# Substitutions in a nanobody directed at a bacterial KTSC domain-containing protein

The surface covered by the binder consists of a strand, the loop that follows it and the neighbouring helices of the target, a bacterial KTSC domain-containing protein. The binder is a 117-residue nanobody (VHH). All structures and binding effects described here come from computed models of the complex, and none is measured.

Target sequence: MTLFKKIPVTFADKDYEIRVLYDDASIHVIAFLNNHPANGYRYQIKIPTEFDVERVLGTDVVEELVEMSKNDIIEKRWENLLKVMHENKQRK

Starting nanobody: QVQLQESGGGLVQAGGSLRLSCAASGSPISRYEVGWYRQAPGKQRELVAVIIGTTPFYADSVKGRFTISRDNAKNTVYLQMDSLRPEDTAVYYCNAIDMPGEGDEYWGQGTQVTVSS

Backbone model:
């Protein structure tokens, strides 16, 4: 996958980074902390083979997904995700 | 868990128009990339149009004749089909792909479009 952009987000003294990644089939928006995925949320756009992924990269939907990923961090959803991740380990 | 119900299909003369509707329930349609696919007898299902956010994309065979749109307030996606040709005859399916998560895919049951020459 190719990196399109990185968006830094500093919250609660942690330096998160939202990455927009793509290939010829999909675009992904994922939040990172210390080079690891920061949470379990994934945002994706599936690109039909007939379409140019670069045209989708330039649309407002990518910015909307980046904003959703920022809100997962800033609205304290991170703490809730940590609790869910711990519960999921016990259930697996 | 979105449920999709297509409507608006029927029989139309070549050169005519139809408007298909894909009404969503159980989840906001804005959460999904939404497309129209079609399948003629004995052929593979093919992409007609997809709307991603506010941006529409079209297969070459329908570009300029079909228009996809989304109305989030009505939780519905539309396909306006103009200048219809006999080769547009197919069952038309609405498709939704969940953008949050793992890309779960949902389909309607289809609506028949028949274009007579």
């Amino acid at each position: 996958m190719t990196l399109f952009k990185k968006i830094p987000v500093t919250f609660a003294d942690k330096d998160y980074e939202i990455r927009v990644l793509y290939d010829d089939a999909s675009i992904h928006v994922i939040a990172f902390l210390n080079n690891h995925p920061a949470n379990g949320y994934r945002y994706q756009i599936k690109i039909p083979t007939e379409f140019d992924v670069e045209r989708v990269l330039g649309t407002d939907v990518v910015e909307e997904l980046v904003e959703m990923s920022k809100n997962d961090i800033i609205e304290k959803r991170w703490e809730n995700l940590l609790k869910v991740m711990h519960e999921n380990k016990q259930r697996k | 868990q979105v449920q999709l119900q297509e409507s608006g299909g029927g029989l139309v003369q070549a050169g005519g128009s139809l408007r298909l509707s894909c009404a969503a329930s159980g989840s906001p349609i804005s959460r999904y990339e939404v497309g129209w696919y079609r399948q003629a007898p004995g052929k593979q299902r093919e992409l007609v149009a997809v709307i991603i956010g506010t941006t529409p994309f079209y297969a070459d065979s329908v570009k300029g004749r079909f228009t996809i749109s989304r109305d989030n307030a009505k939780n519905t996606v539309y396909l306006q089909m103009d200048s219809l040709r006999p080769e547009d005859t197919a069952v038309y399916y609405c498709n939704a792909i969940d953008m949050p998560g793992e890309g779960d895919e949902y389909w309607g049951q289809g609506t028949q479009v028949t274009v007579s020459s």

Residues are numbered sequentially along each chain, not by an antibody scheme. Each round makes substitutions in the parent, the best nanobody up to that point, and is compared with it. The starting nanobody has no reliably predicted binding position.

1. P100E and E105D, both in CDR3, are together predicted to be harmful. The pair replaces a rigid proline with an acidic residue and shortens another acidic side chain. Neither parent nor variant docks convincingly, so no contact accounts for the difference, and the parent is kept.

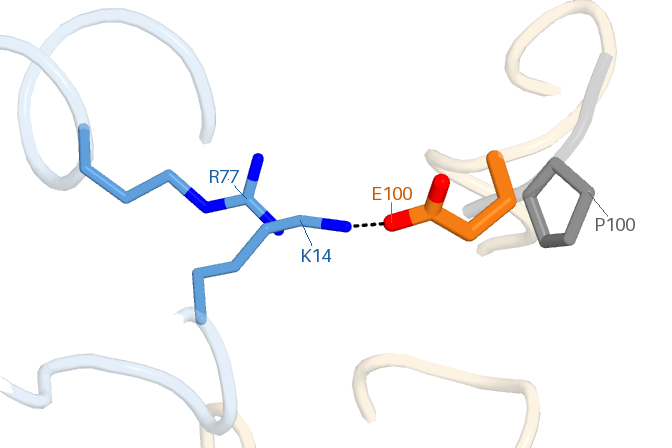
P100E near target K14 and R77, with the old binder laid onto the new pose and, as in all close-ups, the old side chain gray, the new one orange and target residues blue. Only one of the repeated predictions is pictured each time, with dashes for its possible hydrogen bonds; only those that persist from model to model count as bonds in the text.

2. The CDR2 pair I52S and Y58R is expected to reduce affinity. Hydrophobic and aromatic side chains give way to polar and charged ones, but the binding position remains too uncertain to explain the result. Both are dropped.

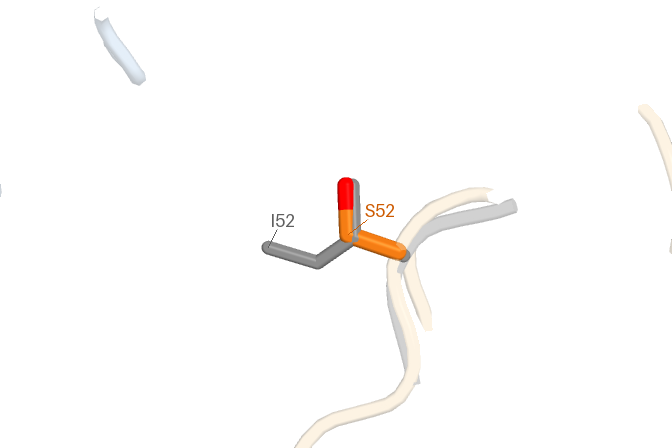
I52S, with the old binder laid onto the new pose and no target residue close enough to draw.

3. With T54I in CDR2, the nanobody is predicted to bind worse. Isoleucine removes a hydroxyl and adds hydrophobic bulk, though there is still no dependable interface in which to interpret this. T54 stays.

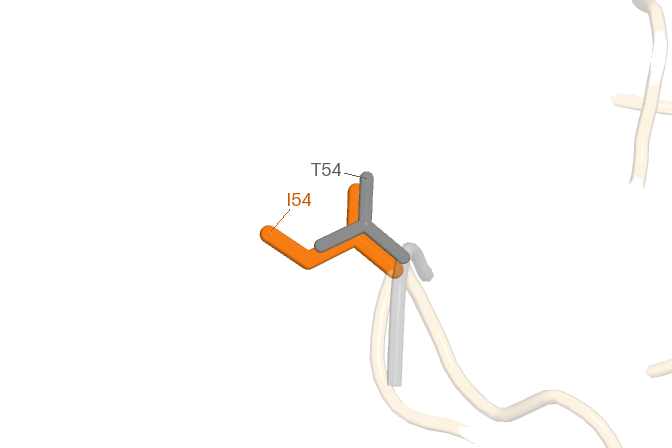
T54I, with the old binder laid onto the new pose and no target residue within drawing range.

4. V50L in CDR2 is predicted to stabilize the complex. The nanobody now takes up a well-defined position, with L50 resting against P48 in the target loop. Leucine reaches farther than valine, which probably lets it cover the nonpolar proline ring. This variant becomes the parent.

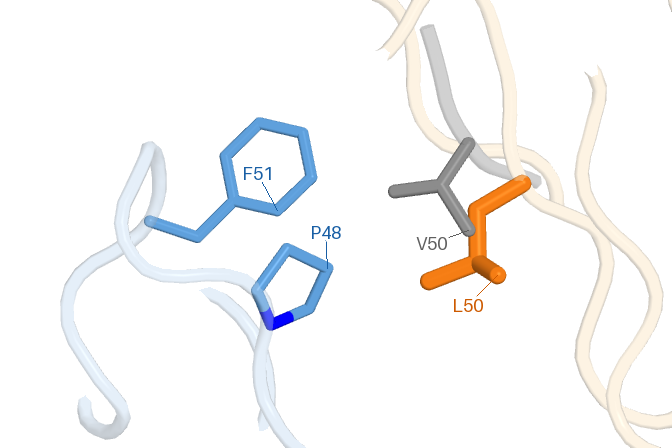
V50L beside target P48 and F51.

5. Combining E33S in CDR1 with I52D in CDR2 is expected to reduce affinity sharply. In the parent, E33 lies against target I45 and hydrogen-bonds to the backbone of target K46, while I52 contacts target I45 and V61. The variant can no longer be placed reliably and is discarded. Serine may be too short to reach the backbone, and aspartate brings a charge to a hydrophobic patch; either could be responsible.

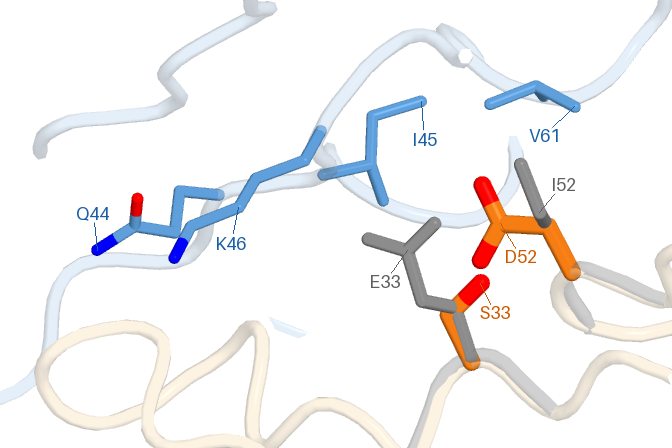
I52D and E33S near target Q44, I45, K46 and V61, with the variant laid onto the earlier design's pose.

6. P100I in CDR3 is predicted to be helpful. Proline and isoleucine both lie against target Y41 and Y43, so the contacts alone do not explain the gain. The branched hydrocarbon side chain may simply fit these aromatic rings better. I100 is carried forward alongside L50.

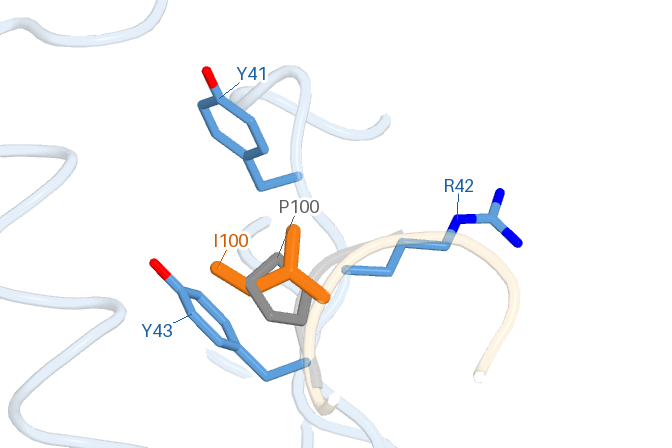
P100I with target Y41, R42 and Y43.

7. I52P and T55V, both in CDR2, are predicted to destabilize the complex severely. The parent's I52 covers target I45 and V61, and its T55 meets target T59 and V61; the variant has no credible docked position. Proline may distort the loop, and valine lacks the threonine hydroxyl, but their effects cannot be separated. The parent is unchanged.

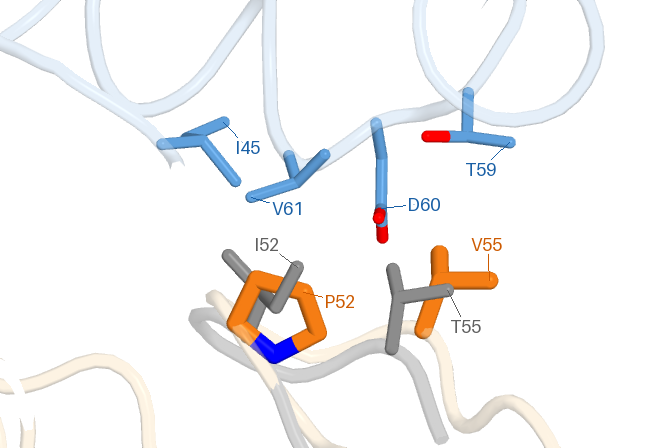
T55V and I52P with target I45, T59, D60 and V61.

8. A variant carrying F57Y in CDR2 and G101A in CDR3 is predicted to bind worse. Binder F57 sits against target F51, V56 and T59, whereas tyrosine keeps only F51. G101 forms a backbone-to-backbone hydrogen bond with target R42 and also bonds to target Q44 through its own backbone, but alanine merely grazes R42. A new contact between binder E102 and target R42 does not compensate. The added hydroxyl and methyl may each disturb a close fit, and neither substitution is kept.

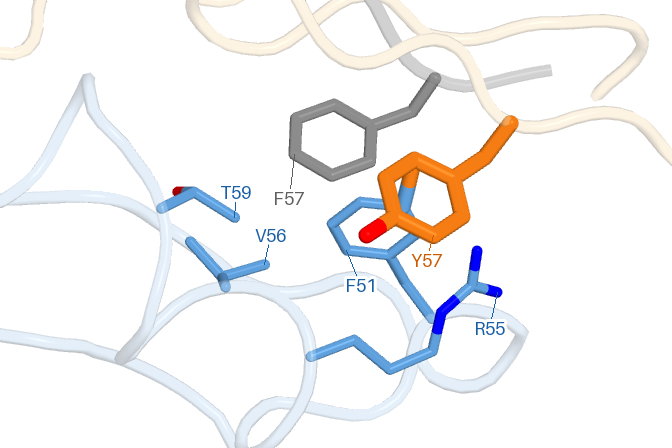
F57Y with target F51, R55, V56 and T59.

9. L50R is predicted to be harmless, leaving binding about the same. Arginine lies on target P48 as leucine does, presumably using the hydrocarbon part of its side chain while the charge stays exposed to solvent. With no clear gain, L50 is retained.

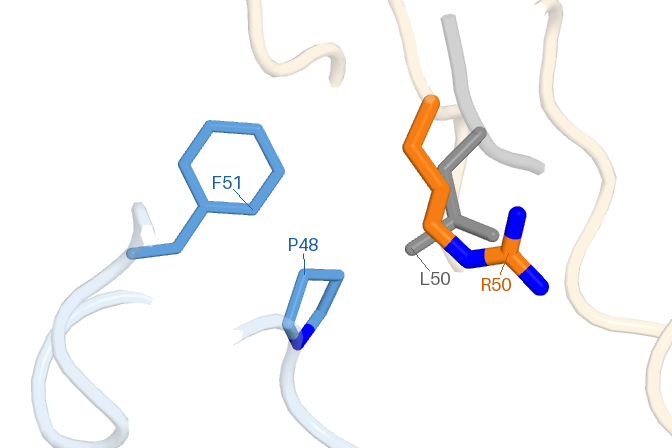
L50R next to target P48 and F51.

10. F57Q in CDR2 together with G103K in CDR3 is expected to reduce affinity greatly. In the parent, F57 covers target F51, V56 and T59, and the backbone of G103 hydrogen-bonds to target K46. No trustworthy complex emerges for the variant, which is set aside. Glutamine gives up the aromatic surface, and lysine would place a positive charge beside that of K46, so both are plausible causes.

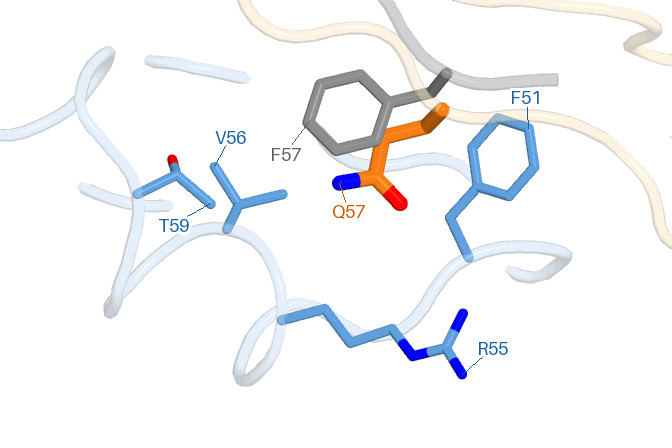
F57Q with target F51, R55, V56 and T59.

11. The CDR2 substitutions T54K and F57G are jointly predicted to be harmful. T54 hydrogen-bonds to target E64 through both backbone and side chain, while lysine loses these bonds and only brushes target D60. Glycine at binder position 57 keeps just a trace of contact with target F51 and none with V56 or T59. The loss of both polar and hydrophobic contacts probably explains the decline, and the parent stands.

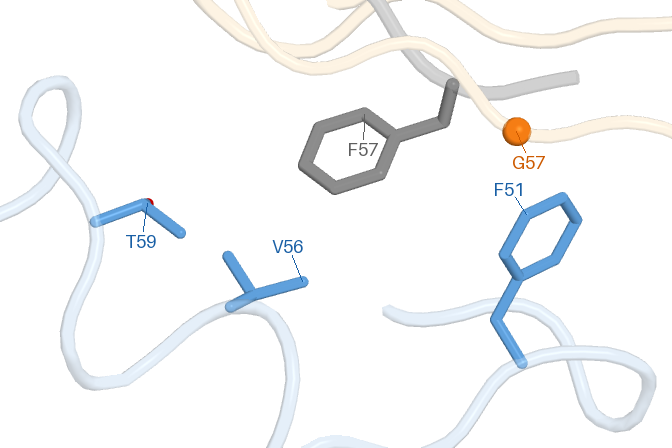
F57G with target F51, V56 and T59.

12. L50W in CDR2 with G103D in CDR3 is predicted to destabilize the complex. Tryptophan extends the leucine's contact with target P48 to I45, F51 and V56. Aspartate replaces the glycine's backbone hydrogen bond to target K46 with packing and a salt bridge to the same residue. These contacts look favorable and do not explain the outcome, although crowding by the indole or loss of glycine's backbone freedom might. The pair is not adopted.

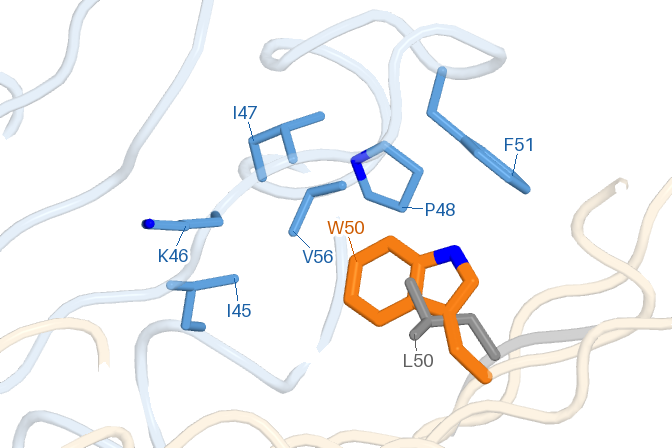
L50W among target I45, K46, I47, P48, F51 and V56.

13. L50Y is expected to leave affinity essentially unchanged. Tyrosine, like leucine and arginine, rests on target P48. The position therefore appears to accept quite different side chains, provided they reach the proline. Leucine remains in the parent.

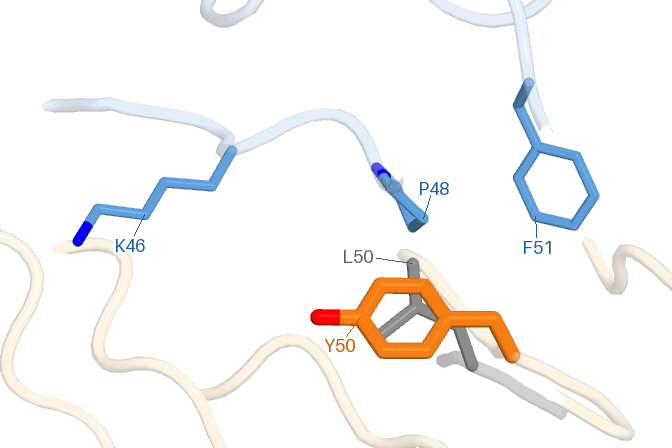
L50Y with target K46, P48 and F51.

14. I52Y and T54S in CDR2 are together expected to enhance affinity. Tyrosine keeps the isoleucine's contacts with target I45 and V61, adds I47 and V56, and hydrogen-bonds to the backbone of target K46. At binder position 54, the backbone and side-chain hydrogen bonds move from target E64 to D60. Fuller coverage of the hydrophobic patch and the new polar pairing could each contribute. Both substitutions enter the parent.

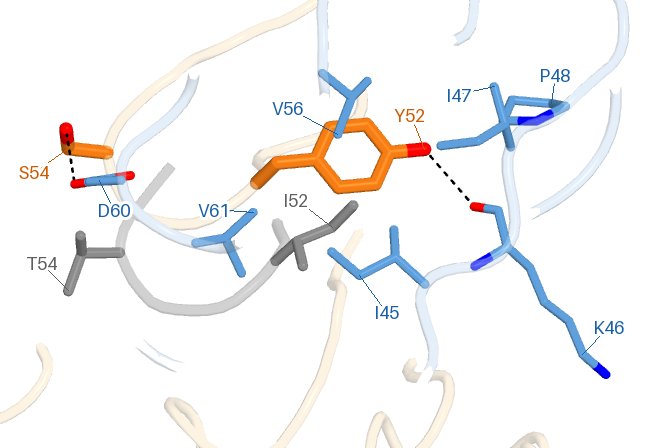
I52Y and T54S with target I45, K46, I47, P48, V56, D60 and V61.

15. With Y52I and Y58S in CDR2, the nanobody is predicted to bind better. The restored isoleucine contacts only target I45 and V56, and position 58 has marginal contact with target F51 as either tyrosine or serine. Elsewhere, the backbone of binder P56 gains a hydrogen bond to target R55. Binder L47 loses contact with target E50, binder T55 leaves target T59, and the backbone bond from binder S54 to target D60 disappears. The contacts do not readily explain the gain, which may reflect a resettling of CDR2. This variant becomes the parent, and it shows that tyrosine at position 52 is dispensable.

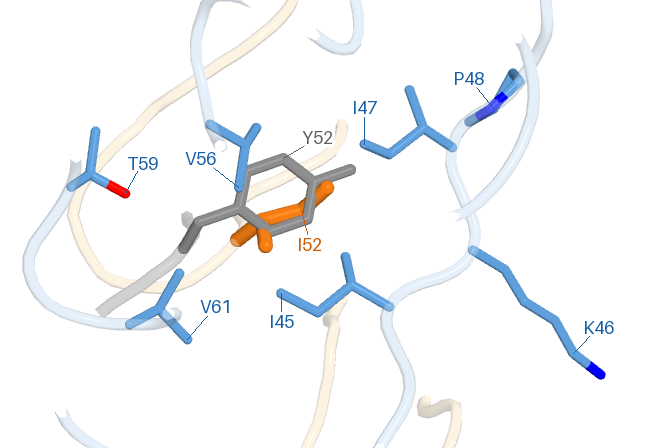
Y52I with target I45, K46, I47, P48, V56, T59 and V61.

16. S58Y in CDR2 with E102D in CDR3 is expected to reduce affinity. Tyrosine only skims target F51 and R55, and aspartate, like glutamate, lies at the fringe of target Q44 and K46. The clearer changes are indirect: binder P56 loses its backbone bond to target R55, and binder M99 no longer packs against target I45. The P56 bond thus comes and goes with S58, suggesting that a small residue here helps to seat CDR2, although position 58 is never changed alone. The parent is retained.

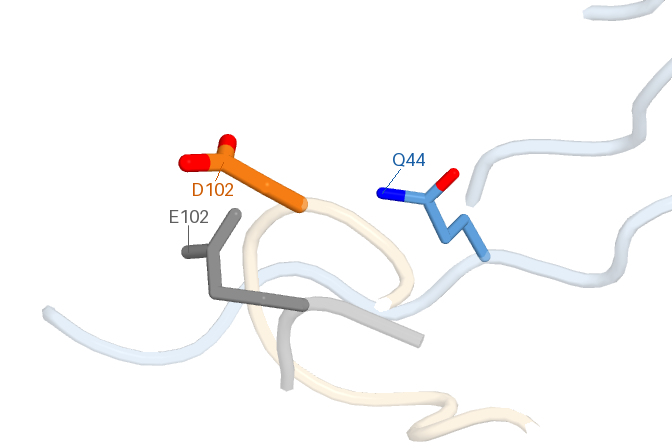
E102D beside target Q44.

17. L50S in CDR2 combined with G103K in CDR3 is predicted to be very harmful. The parent's L50 rests on target P48 and F51, and its G103 backbone bonds to target K46, but the variant has no well-defined binding position. Serine is probably too small and polar to cover the target loop. G103K is also present in the similar result of round 10, so repulsion from K46 is another possible cause. Neither substitution is kept.

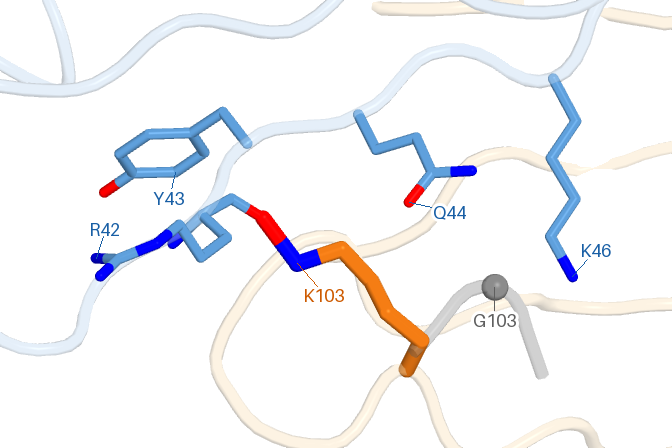
G103K with target R42, Y43, Q44 and K46.

The best design overall is the variant from round 15, which differs from the start by V50L, T54S, Y58S and P100I. It has a confidently modelled interface and is predicted to bind far better than the starting nanobody.

Final nanobody: QVQLQESGGGLVQAGGSLRLSCAASGSPISRYEVGWYRQAPGKQRELVALIIGSTPFSADSVKGRFTISRDNAKNTVYLQMDSLRPEDTAVYYCNAIDMIGEGDEYWGQGTQVTVSS

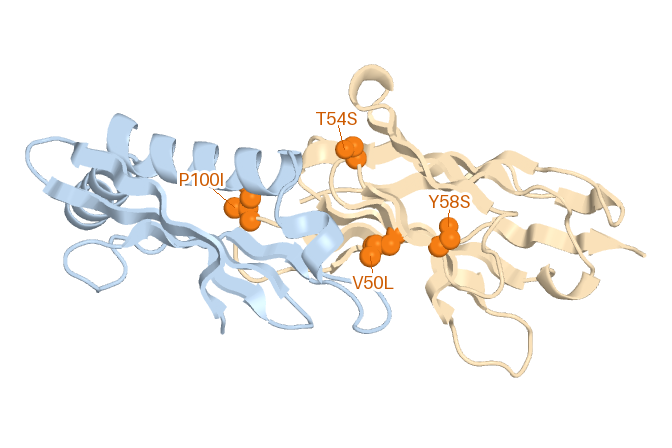
The whole final complex, with the target pale blue, the binder pale orange and the side chains that differ from the start shown as orange spheres.

For this target, the predictions favor hydrophobic coverage of the loop and helices, combined with hydrogen bonding along the strand. Binder L50 and framework L47 cover target P48 and F51, binder I52 meets target I45 and V56, and binder F57 lies against target F51, R55 and V56. Position 50 appears to need more reach than valine offers, with leucine, arginine and tyrosine serving about equally. Position 52 suits isoleucine or tyrosine, and position 57 does best with phenylalanine. In CDR3, hydrophobic M99 contacts target I45 and V61, and I100 contacts target Y43 and M68. The individually supported gains are V50L and P100I; the serines at positions 54 and 58 are favored only as parts of pairs.

Along the strand, the backbones of binder M99, G101 and G103 hydrogen-bond to target R42, Q44 and K46, and binder E33 bonds to the K46 backbone. The predictions favor keeping this glutamate and both glycines, along with the backbone bond from binder P56 to target R55. They disfavor small polar, acidic or proline residues at position 52, loss of the phenylalanine at 57, serine at 50 and lysine at 54 or 103, although each of these is tested only alongside another substitution. Extra bulk or an added salt bridge does not by itself ensure better predicted binding.